# Mutations at the interface of a PilM minibinder

The starting design is an 81-residue helical minibinder directed at the PilM protein of Enterobacterales.

Target sequence: MTHWMMVFMVGLLTLTLVPPRHTEMNALSTQTTEAQAQAVATVSYINQINDTLYTHPQNDGVVDIAKPVFPLGPVNNLRTQGKTWVYQPDYPGLMNALINASLSSSLVGRVYNRQLFDHTGLSTGLMAPTSIPDGSIVYIN

Starting binder sequence: FWKEFKKRQVEFREKTRDLVQKSPEIREKVFDLNIKKDRIVNRLRLKDLKTSDEKEKERIQRKVEKVFNKYKKEVLKVLSS

A model of the two together, with the target as the first chain:
Amino acid sequence: MTHWMMVFMVGLLTLTLVPPRHTEMNALSTQTTEAQAQAVATVSYINQINDTLYTHPQNDGVVDIAKPVFPLGPVNNLRTQGKTWVYQPDYPGLMNALINASLSSSLVGRVYNRQLFDHTGLSTGLMAPTSIPDGSIVYIN
Amino acid sequence: FWKEFKKRQVEFREKTRDLVQKSPEIREKVFDLNIKKDRIVNRLRLKDLKTSDEKEKERIQRKVEKVFNKYKKEVLKVLSS
Repeated sequence: MTHWMMVFMVGLLTLTLVPPRHTEMNALSTQTTEAQAQAVATVSYINQINDTLYTHPQNDGVVDIAKPVFPLGPVNNLRTQGKTWVYQPDYPGLMNALINASLSSSLVGRVYNRQLFDHTGLSTGLMAPTSIPDGSIVYIN
Repeated sequence: FWKEFKKRQVEFREKTRDLVQKSPEIREKVFDLNIKKDRIVNRLRLKDLKTSDEKEKERIQRKVEKVFNKYKKEVLKVLSS
């Protein structure tokens, strides 16, 4: 009796000392809904960019296509060295939503000190173009 | 299917994390393999979401499994070189 109650109490303390992922997501359902829509639109944008590049290859620059509706704010692209950087500001709830929409892809990350780190914190070894601000969320393709 | 696929991607990435980080060349090669795999899987997932035909869904999901298995073999080859 006392042993499993102590395990429960330690678990509660751990939850309060560690950022709550599940409870916080539920409490922010409105932002989560918009963040989910933003992430789905980001994936759709990437697919549209890749379809355009298949028929109209482009080595560098912005791929000029119609953008989906982005409820949290703009998403931009820049193609360089055979990779498309789809980037946006760190909107509330976006990183978690994008991880879910991408099936936890290691191509989803964040720019820190001009380097791209994946969403688990590992360096990708890629240097971000200067036009992409530090702190930006990136889904590279 | 897709929840399990996400779990398999995470498990493989965690198992290979330290080896991928051994050198800049290995990181770059694995990153390019990740791009190649993701482009194919994302297209297949979109097709899976648009169809209501269960036979077509099964065909797409088998193709995703084949793509992911090939990707894993390619990554392990890079890590062993």

Every structure and outcome here is a computed estimate, presumably reasonable but never measured.

The binder meets PilM mainly through its first two helices. Its N-terminus and helix 1 lie along the target loops that carry Leu103, Ser104 and Leu122. On helix 2, binder Phe31 and Ile35 cover PilM Leu107, while binder Asp38 and Asn42 hydrogen-bond to PilM Ser105 and Tyr139, respectively. Salt bridges join binder Asp32 to PilM Lys83 and binder Arg43 to PilM Asp51.

Each candidate is made by mutating the incumbent, the best binder so far, and is compared with it. Target residues are marked as PilM's or the target's; all others belong to the binder.

## 1. W2Q

W2Q, in the N-terminal loop, comes out far ahead in the prediction. Trp2 rests against PilM Leu103; glutamine keeps that contact and adds a hydrogen bond to PilM Asn100, which Lys6 gives up. Further along, Arg13 trades a bond to the backbone of target Ser104 for a salt bridge with target Asp118 and a hydrogen bond to target Thr120. A flexible amide may suit this partly polar edge better than a bulky indole. W2Q is carried forward.

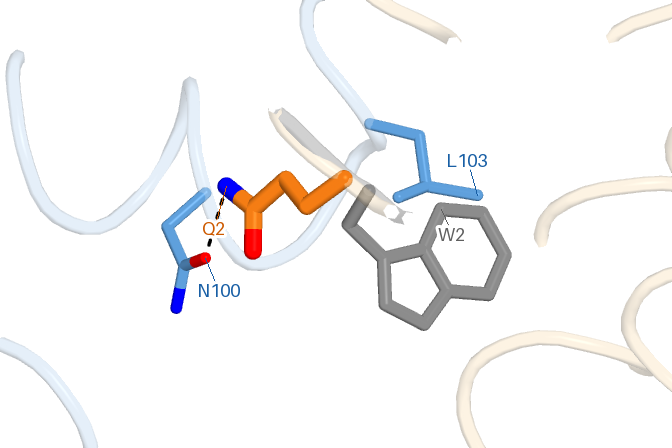
W2Q beside PilM Asn100 and Leu103, with the old binder laid onto the new pose, the old side chain gray, the new one orange and target residues blue. Dashes in these pictures mark polar contacts in a single prediction; a bond that most other predictions lack is treated as absent in the text.

## 2. F1Y, N34D and R43G

Together, F1Y, N34D and R43G rank far worse and are discarded. Tyr1 loses the contact that Phe1 makes with PilM Leu103, whereas Asp34 keeps the asparagine's contacts with PilM Ser106 and Leu107. Gly43 gives up the salt bridge to target Asp51 and a hydrogen bond to the backbone of target Asn47. Glycine also tends to destabilize helices, so R43G is a plausible cause, though it is not isolated.

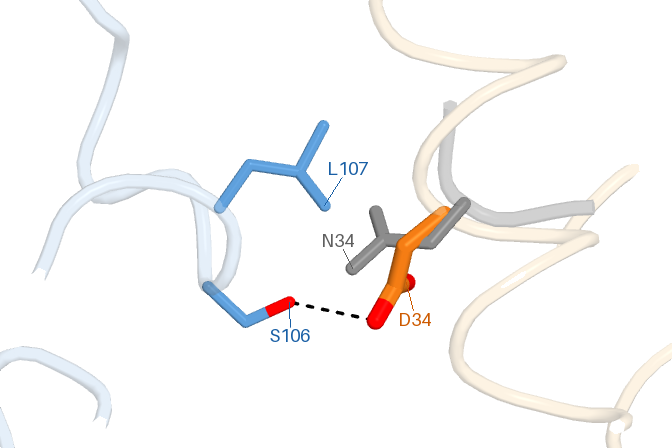
N34D with PilM Ser106 and Leu107.

## 3. Q9V, N34M and L46I

The modelled interface improves with Q9V, N34M and L46I. In helix 1, Val9 replaces a hydrogen bond to the backbone of PilM Leu103 with packing against PilM Ser104. In helix 2, Met34 lies across target Ser106 and Leu107 without the asparagine's hydrogen bond, and Ile46 keeps target Val43 while leaving target Ser44. Nonpolar packing may make up for the lost bonds, but this comparison cannot divide the credit. All three mutations enter the incumbent.

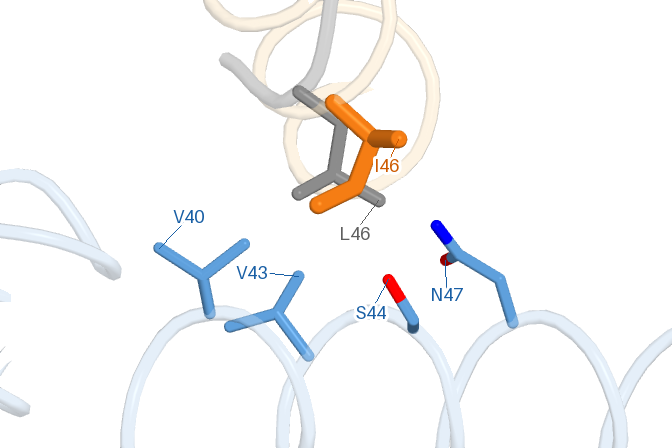
L46I among PilM Val40, Val43, Ser44 and Asn47.

## 4. K6A and L49K

The pair K6A and L49K is strongly disfavored by the calculation and is dropped. The candidate cannot be placed reliably on the target, so only the old contacts offer clues. Lys6 hydrogen-bonds to PilM Asn100 and lies along PilM Leu103 and Ser104, a reach that alanine lacks. Leu49 meets target Val40, where a charged lysine would probably fit poorly. Either change could be responsible.

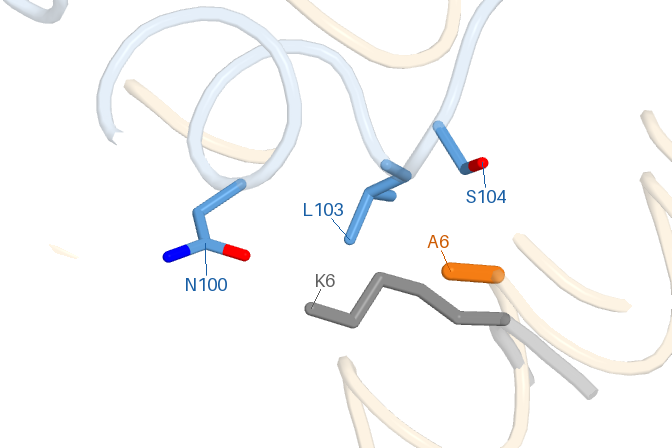
K6A near PilM Asn100, Leu103 and Ser104, with the variant laid onto the earlier design's pose.

## 5. L49I

L49I leaves the ranking essentially unchanged. Both isomers reach from helix 2 to PilM Val40, which suggests that this hydrophobic contact tolerates a change in branching. The incumbent keeps Leu49.

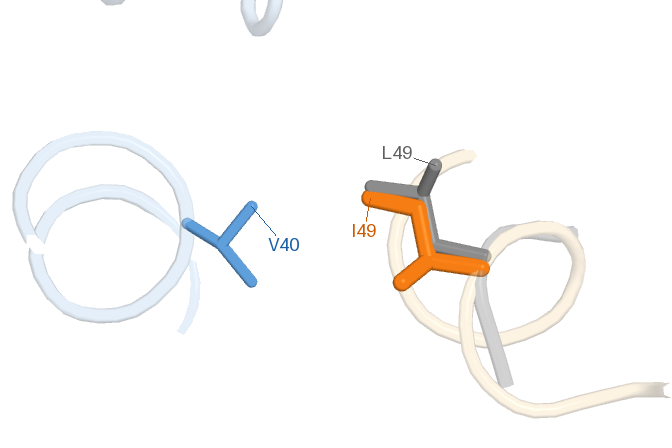
L49I next to PilM Val40.

## 6. R27K, R39Y and N42M

The helix 2 mutations R27K, R39Y and N42M come out behind in the prediction. Lys27, like the arginine, only grazes the target. Tyr39 removes a positive charge near PilM Arg79 and hydrogen-bonds to PilM Asp51, but loses the bond to the backbone of PilM Asn141. Met42 spreads onto target Ile46 and Ser102 while forfeiting the hydrogen bond to target Tyr139. The lost polar contacts may outweigh these gains, and none of the mutations is kept.

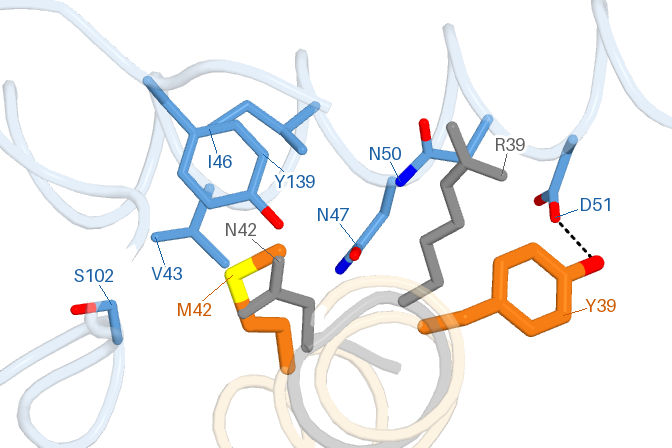
N42M and R39Y with PilM Val43, Ile46, Asn50, Asp51, Ser102 and Tyr139.

## 7. R17F

With R17F in helix 1, the candidate ranks about level with the incumbent. The phenyl ring leans on PilM Leu122 as the arginine does, so the contact probably depends more on nonpolar surface than on charge. Nearby, Arg13 regains its salt bridge with target Asp118 but loses hydrogen bonds to target Ser104 and Ser106. Arg17 stays.

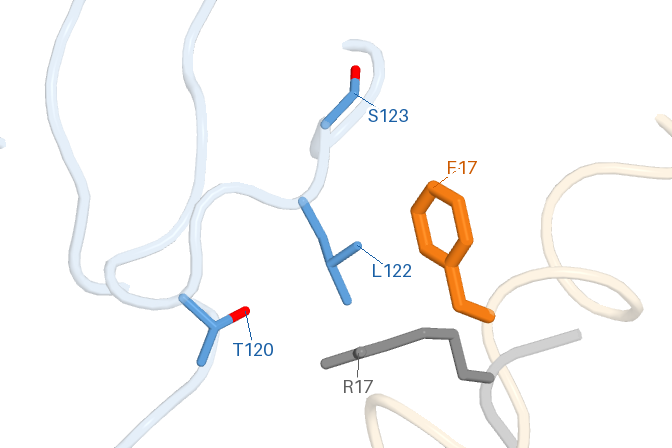
R17F beside PilM Thr120, Leu122 and Ser123.

## 8. M34G

M34G makes no appreciable difference to the prediction. Methionine covers PilM Ser106 and Leu107, whereas glycine hardly reaches the latter. That packing therefore seems dispensable, which argues against it as the source of the gain in candidate 3. Met34 is retained.

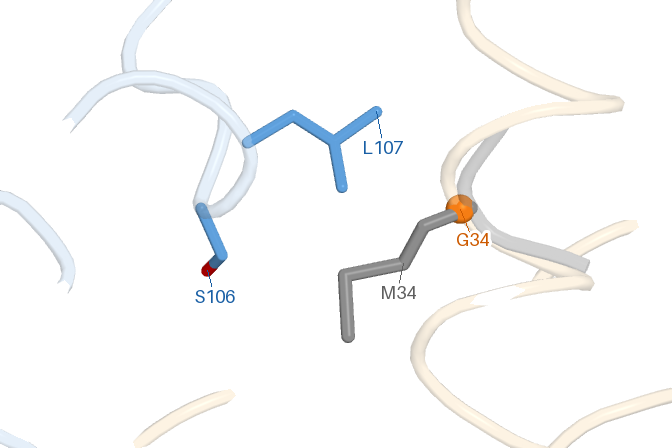
M34G with PilM Ser106 and Leu107.

## 9. I46L

I46L, a return to the starting residue, is predicted to weaken binding. Leucine contacts PilM Ser44 in place of PilM Val43, and Leu49 loses its hold on target Val40. The branch close to isoleucine's backbone may seat this part of helix 2 better against the target valines. This single reversal supports a contribution from L46I in candidate 3, and Ile46 remains.

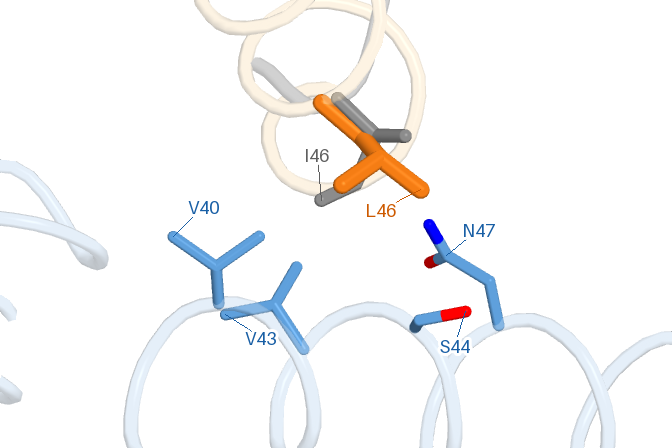
I46L among PilM Val40, Val43, Ser44 and Asn47.

## 10. R27Q, D38M and R43Q

Combining R27Q, D38M and R43Q puts the candidate far behind, and the incumbent stands. No dependable bound arrangement emerges. In the incumbent, Arg27 is peripheral, but Asp38 hydrogen-bonds to PilM Ser105 and Tyr139, and Arg43 pairs with PilM Asp51. Methionine cannot replace a carboxylate between hydroxyl groups, and neutral glutamine cannot form a salt bridge, so both are likely contributors.

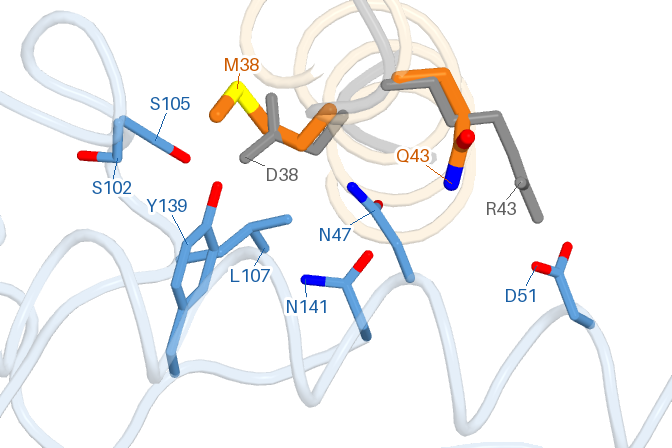
D38M and R43Q near PilM Asn47, Asp51, Ser105 and Tyr139, with the variant laid onto the earlier design's pose.

## 11. F31I and R45Y

F31I and R45Y, both in helix 2, are favored by the calculation. Phe31 touches PilM Lys83, Leu107, Thr124, Leu126 and Ile140, of which the smaller isoleucine keeps only the threonine. Arg45 bonds to the backbone of target Asn100 and Ala101 and touches target Leu103; tyrosine instead settles against target Val40, Val43 and Ala101. Aromatic cover for this hydrophobic patch is a plausible source of the gain, although neither mutation is tested alone. Both are carried forward.

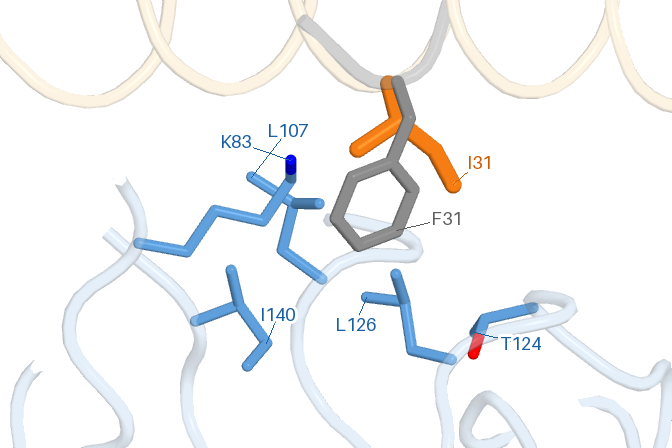
F31I with PilM Lys83, Leu107, Thr124, Leu126 and Ile140.

## 12. E4P

The E4P candidate ranks about the same as the incumbent. Neither residue has a lasting contact with PilM. Proline usually disrupts a helix, but is often tolerated in the first turn, which may explain its lack of effect at the start of helix 1. Glu4 is kept.

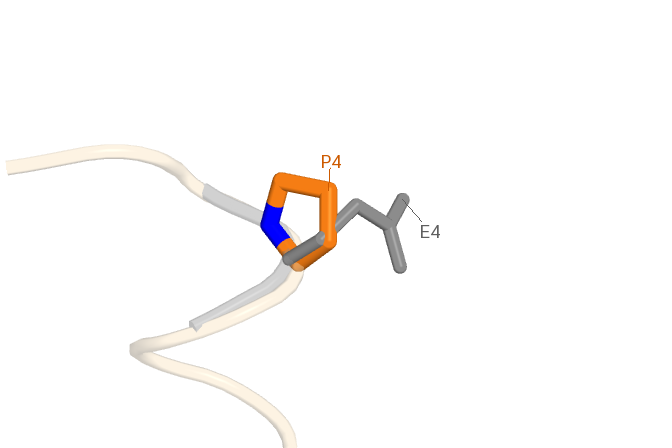
E4P, with no target residue close enough to be drawn.

## 13. D38L and V41M

With D38L and V41M, the modelled interface deteriorates sharply, and neither is adopted. The binder's placement becomes too uncertain to assign new contacts. Leucine resembles aspartate in shape but cannot accept hydrogen bonds from PilM Ser105 and Tyr139, and methionine may crowd the spot where Val41 meets PilM Leu103. The parallel with candidate 10 points toward a need for a polar residue at position 38, without proving it.

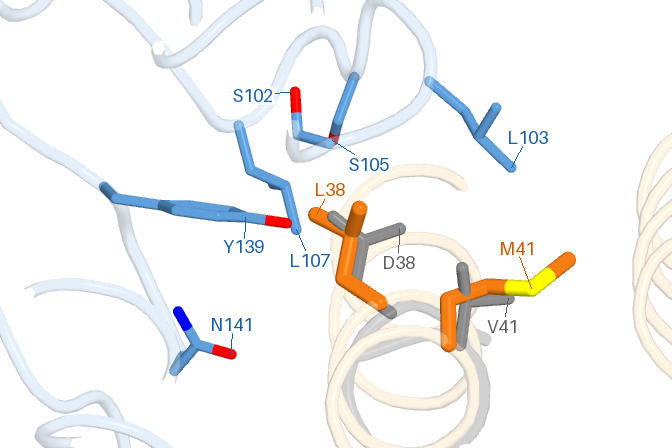
D38L and V41M near PilM Leu103, Ser105, Leu107 and Tyr139, with the variant laid onto the earlier design's pose.

## 14. R13Q and N42V

R13Q with N42V ranks worse. Gln13 preserves the hydrogen bond to the backbone of PilM Ser104 but not the one to its side chain. Val42 keeps contact with target Val43 and Asn47, yet can only rest against target Tyr139, where asparagine forms a hydrogen bond. Each mutation thus takes a partner away from a target hydroxyl, a possible reason for the decline. The incumbent is unchanged.

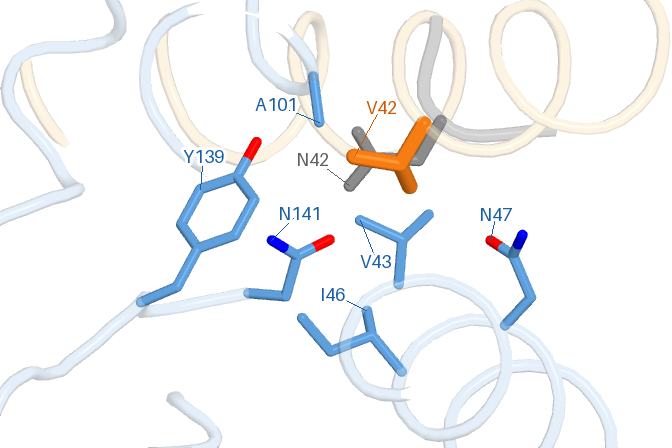
N42V with PilM Val43, Ile46, Asn47, Ala101, Tyr139 and Asn141.

## 15. L79I

L79I is neutral in the calculation. The position lies in helix 3, and neither side chain engages PilM consistently, so this conservative exchange presumably has little to disturb. Leu79 stays.

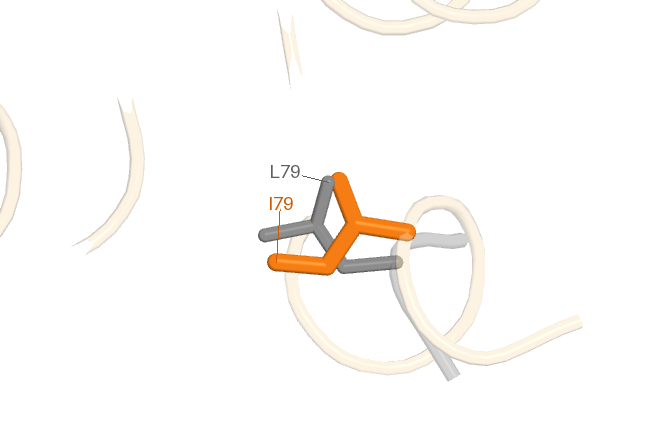
L79I, with no PilM residue near enough to show.

## 16. Q21S, R27L and M34N

The combination of Q21S, R27L and M34N is disfavored and set aside. Ser21 loses the glutamine's faint contact with PilM Leu122 and Ser123, and Leu27 only brushes PilM Thr124, against which the incumbent's Arg27 rests. Asn34 restores the hydrogen bond to target Ser106. Elsewhere, Arg13 loses its bond to the side chain of target Ser104, and Asp38 parts from target Leu107. Small losses may accumulate, but the contacts identify no single cause.

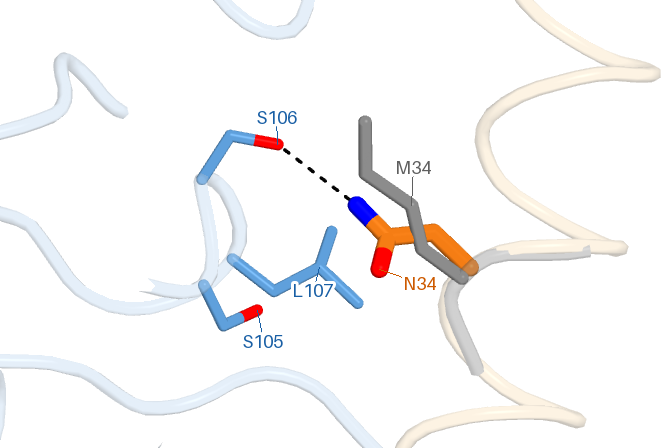
M34N beside PilM Ser105, Ser106 and Leu107.

## 17. S80N

S80N comes out roughly even with the incumbent. Neither serine nor asparagine makes a stable contact with the target from this end of helix 3. Arg13 again loses its bond to the side chain of PilM Ser104, which suggests that this loss alone does not explain candidates 14 and 16. Ser80 is retained.

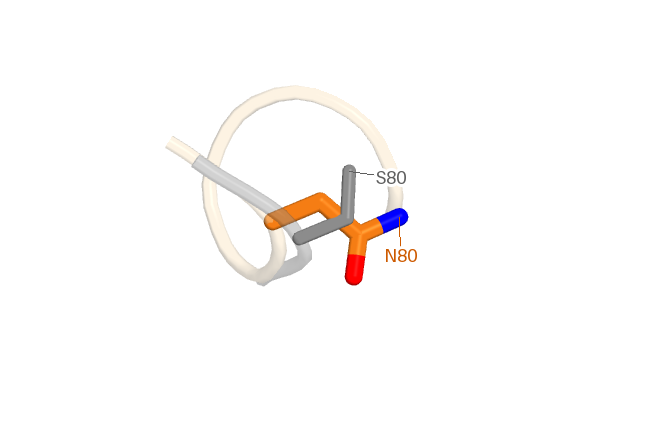
S80N, with no target residue within drawing range.

## 18. R27I, N42S and I46V

R27I, N42S and I46V are together predicted to weaken binding greatly. The shorter Ser42 and Val46 scarcely reach PilM Val43, and the hydrogen bond from position 42 to PilM Tyr139 disappears. The binder shifts: Arg13 and Arg17 leave their target loops, and Ile27 lands on target Met1, Met5 and Met9. Trimming helix 2's side chains may loosen its seat, while the new hydrophobic residue may encourage another placement. All three mutations are rejected.

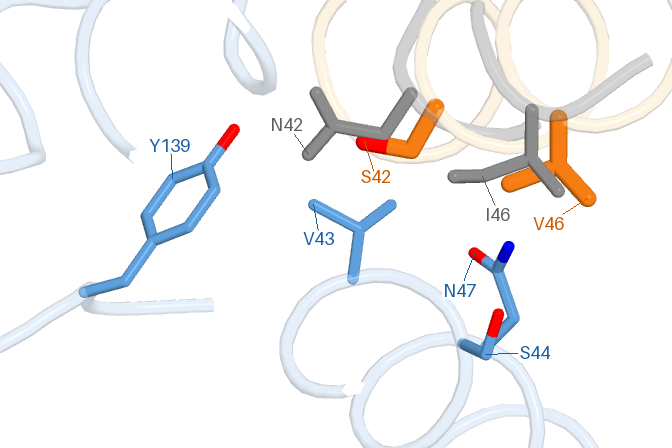
N42S and I46V near PilM Val43, Ser44, Asn47 and Tyr139, with the old binder laid onto the new pose.

## 19. R13H, M34H and R43Q

The candidate carrying R13H, M34H and R43Q ranks far worse and does not replace the incumbent. His13 hydrogen-bonds to PilM Ser106 instead of PilM Ser104, and His34 adds a bond to PilM Ser105 while preserving the methionine's contacts. Gln43, however, loses the salt bridge to target Asp51, and Tyr45 comes away from target Val40 and Val43. The new hydrogen bonds apparently do not compensate for loosening this part of helix 2.

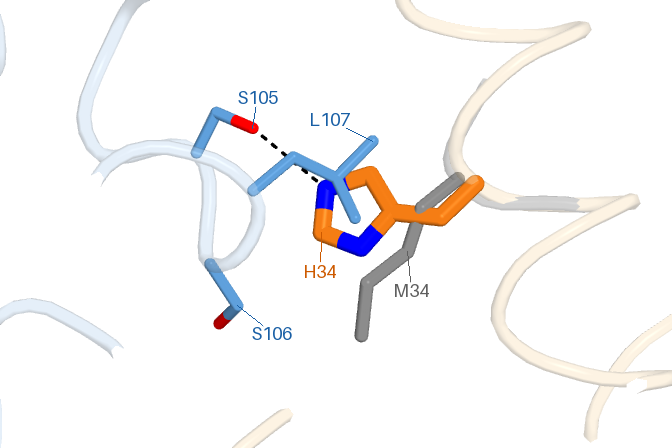
M34H with PilM Ser105, Ser106 and Leu107.

## The final design and what PilM wants from a binder

Candidate 11 is the best design overall, carrying W2Q, Q9V, F31I, N34M, R45Y and L46I. It ranks far better than the start, and its interface is predicted with confidence.

Final binder sequence: FQKEFKKRVVEFREKTRDLVQKSPEIREKVIDLMIKKDRIVNRLYIKDLKTSDEKEKERIQRKVEKVFNKYKKEVLKVLSS

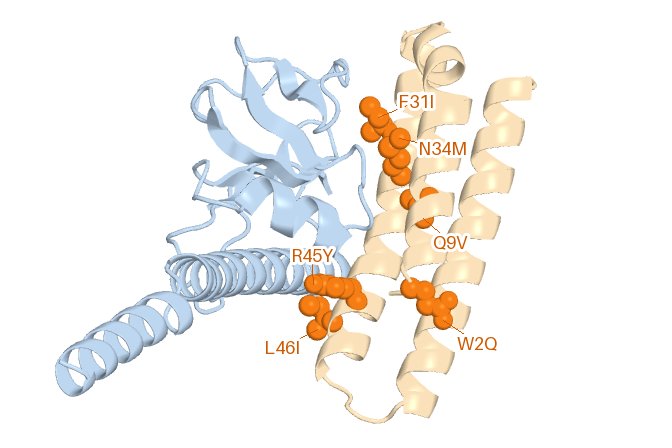
The whole final complex, with PilM pale blue, the binder pale orange and the side chains that differ from the start as orange spheres.

The predictions favor a helix 2 that combines hydrophobic packing with well-placed polar groups. Tyr45, Ile46 and Leu49 cover the patch around PilM Val40 and Val43, and Ile35 lies against PilM Leu107 and Ile140. Isoleucine is preferred to leucine at position 46, while either serves at 49. Asp38 and Asn42 supply hydrogen bonds at the site formed by target Ser105 and Tyr139, and Arg43 supplies a positive charge opposite target Asp51. Every candidate that replaces one of these three falls behind, although always with other mutations present. The salt bridge from Asp32 to PilM Lys83 persists but is untested.

Along the target loops, the predictions favor glutamine over tryptophan at position 2, with Phe1, Phe5, Lys6 and Val41 surrounding PilM Leu103. Arg13 and Arg27 are reasonable to keep, though the evidence again comes from combined mutations. Positions 17 and 34 appear more permissive, and the changes tried away from the interface bring no gain. The calculations argue against nonpolar residues at 38 and 42, removing the charge at 43, and probably also shortening the side chains that face PilM Val43 or placing a charge against PilM Val40.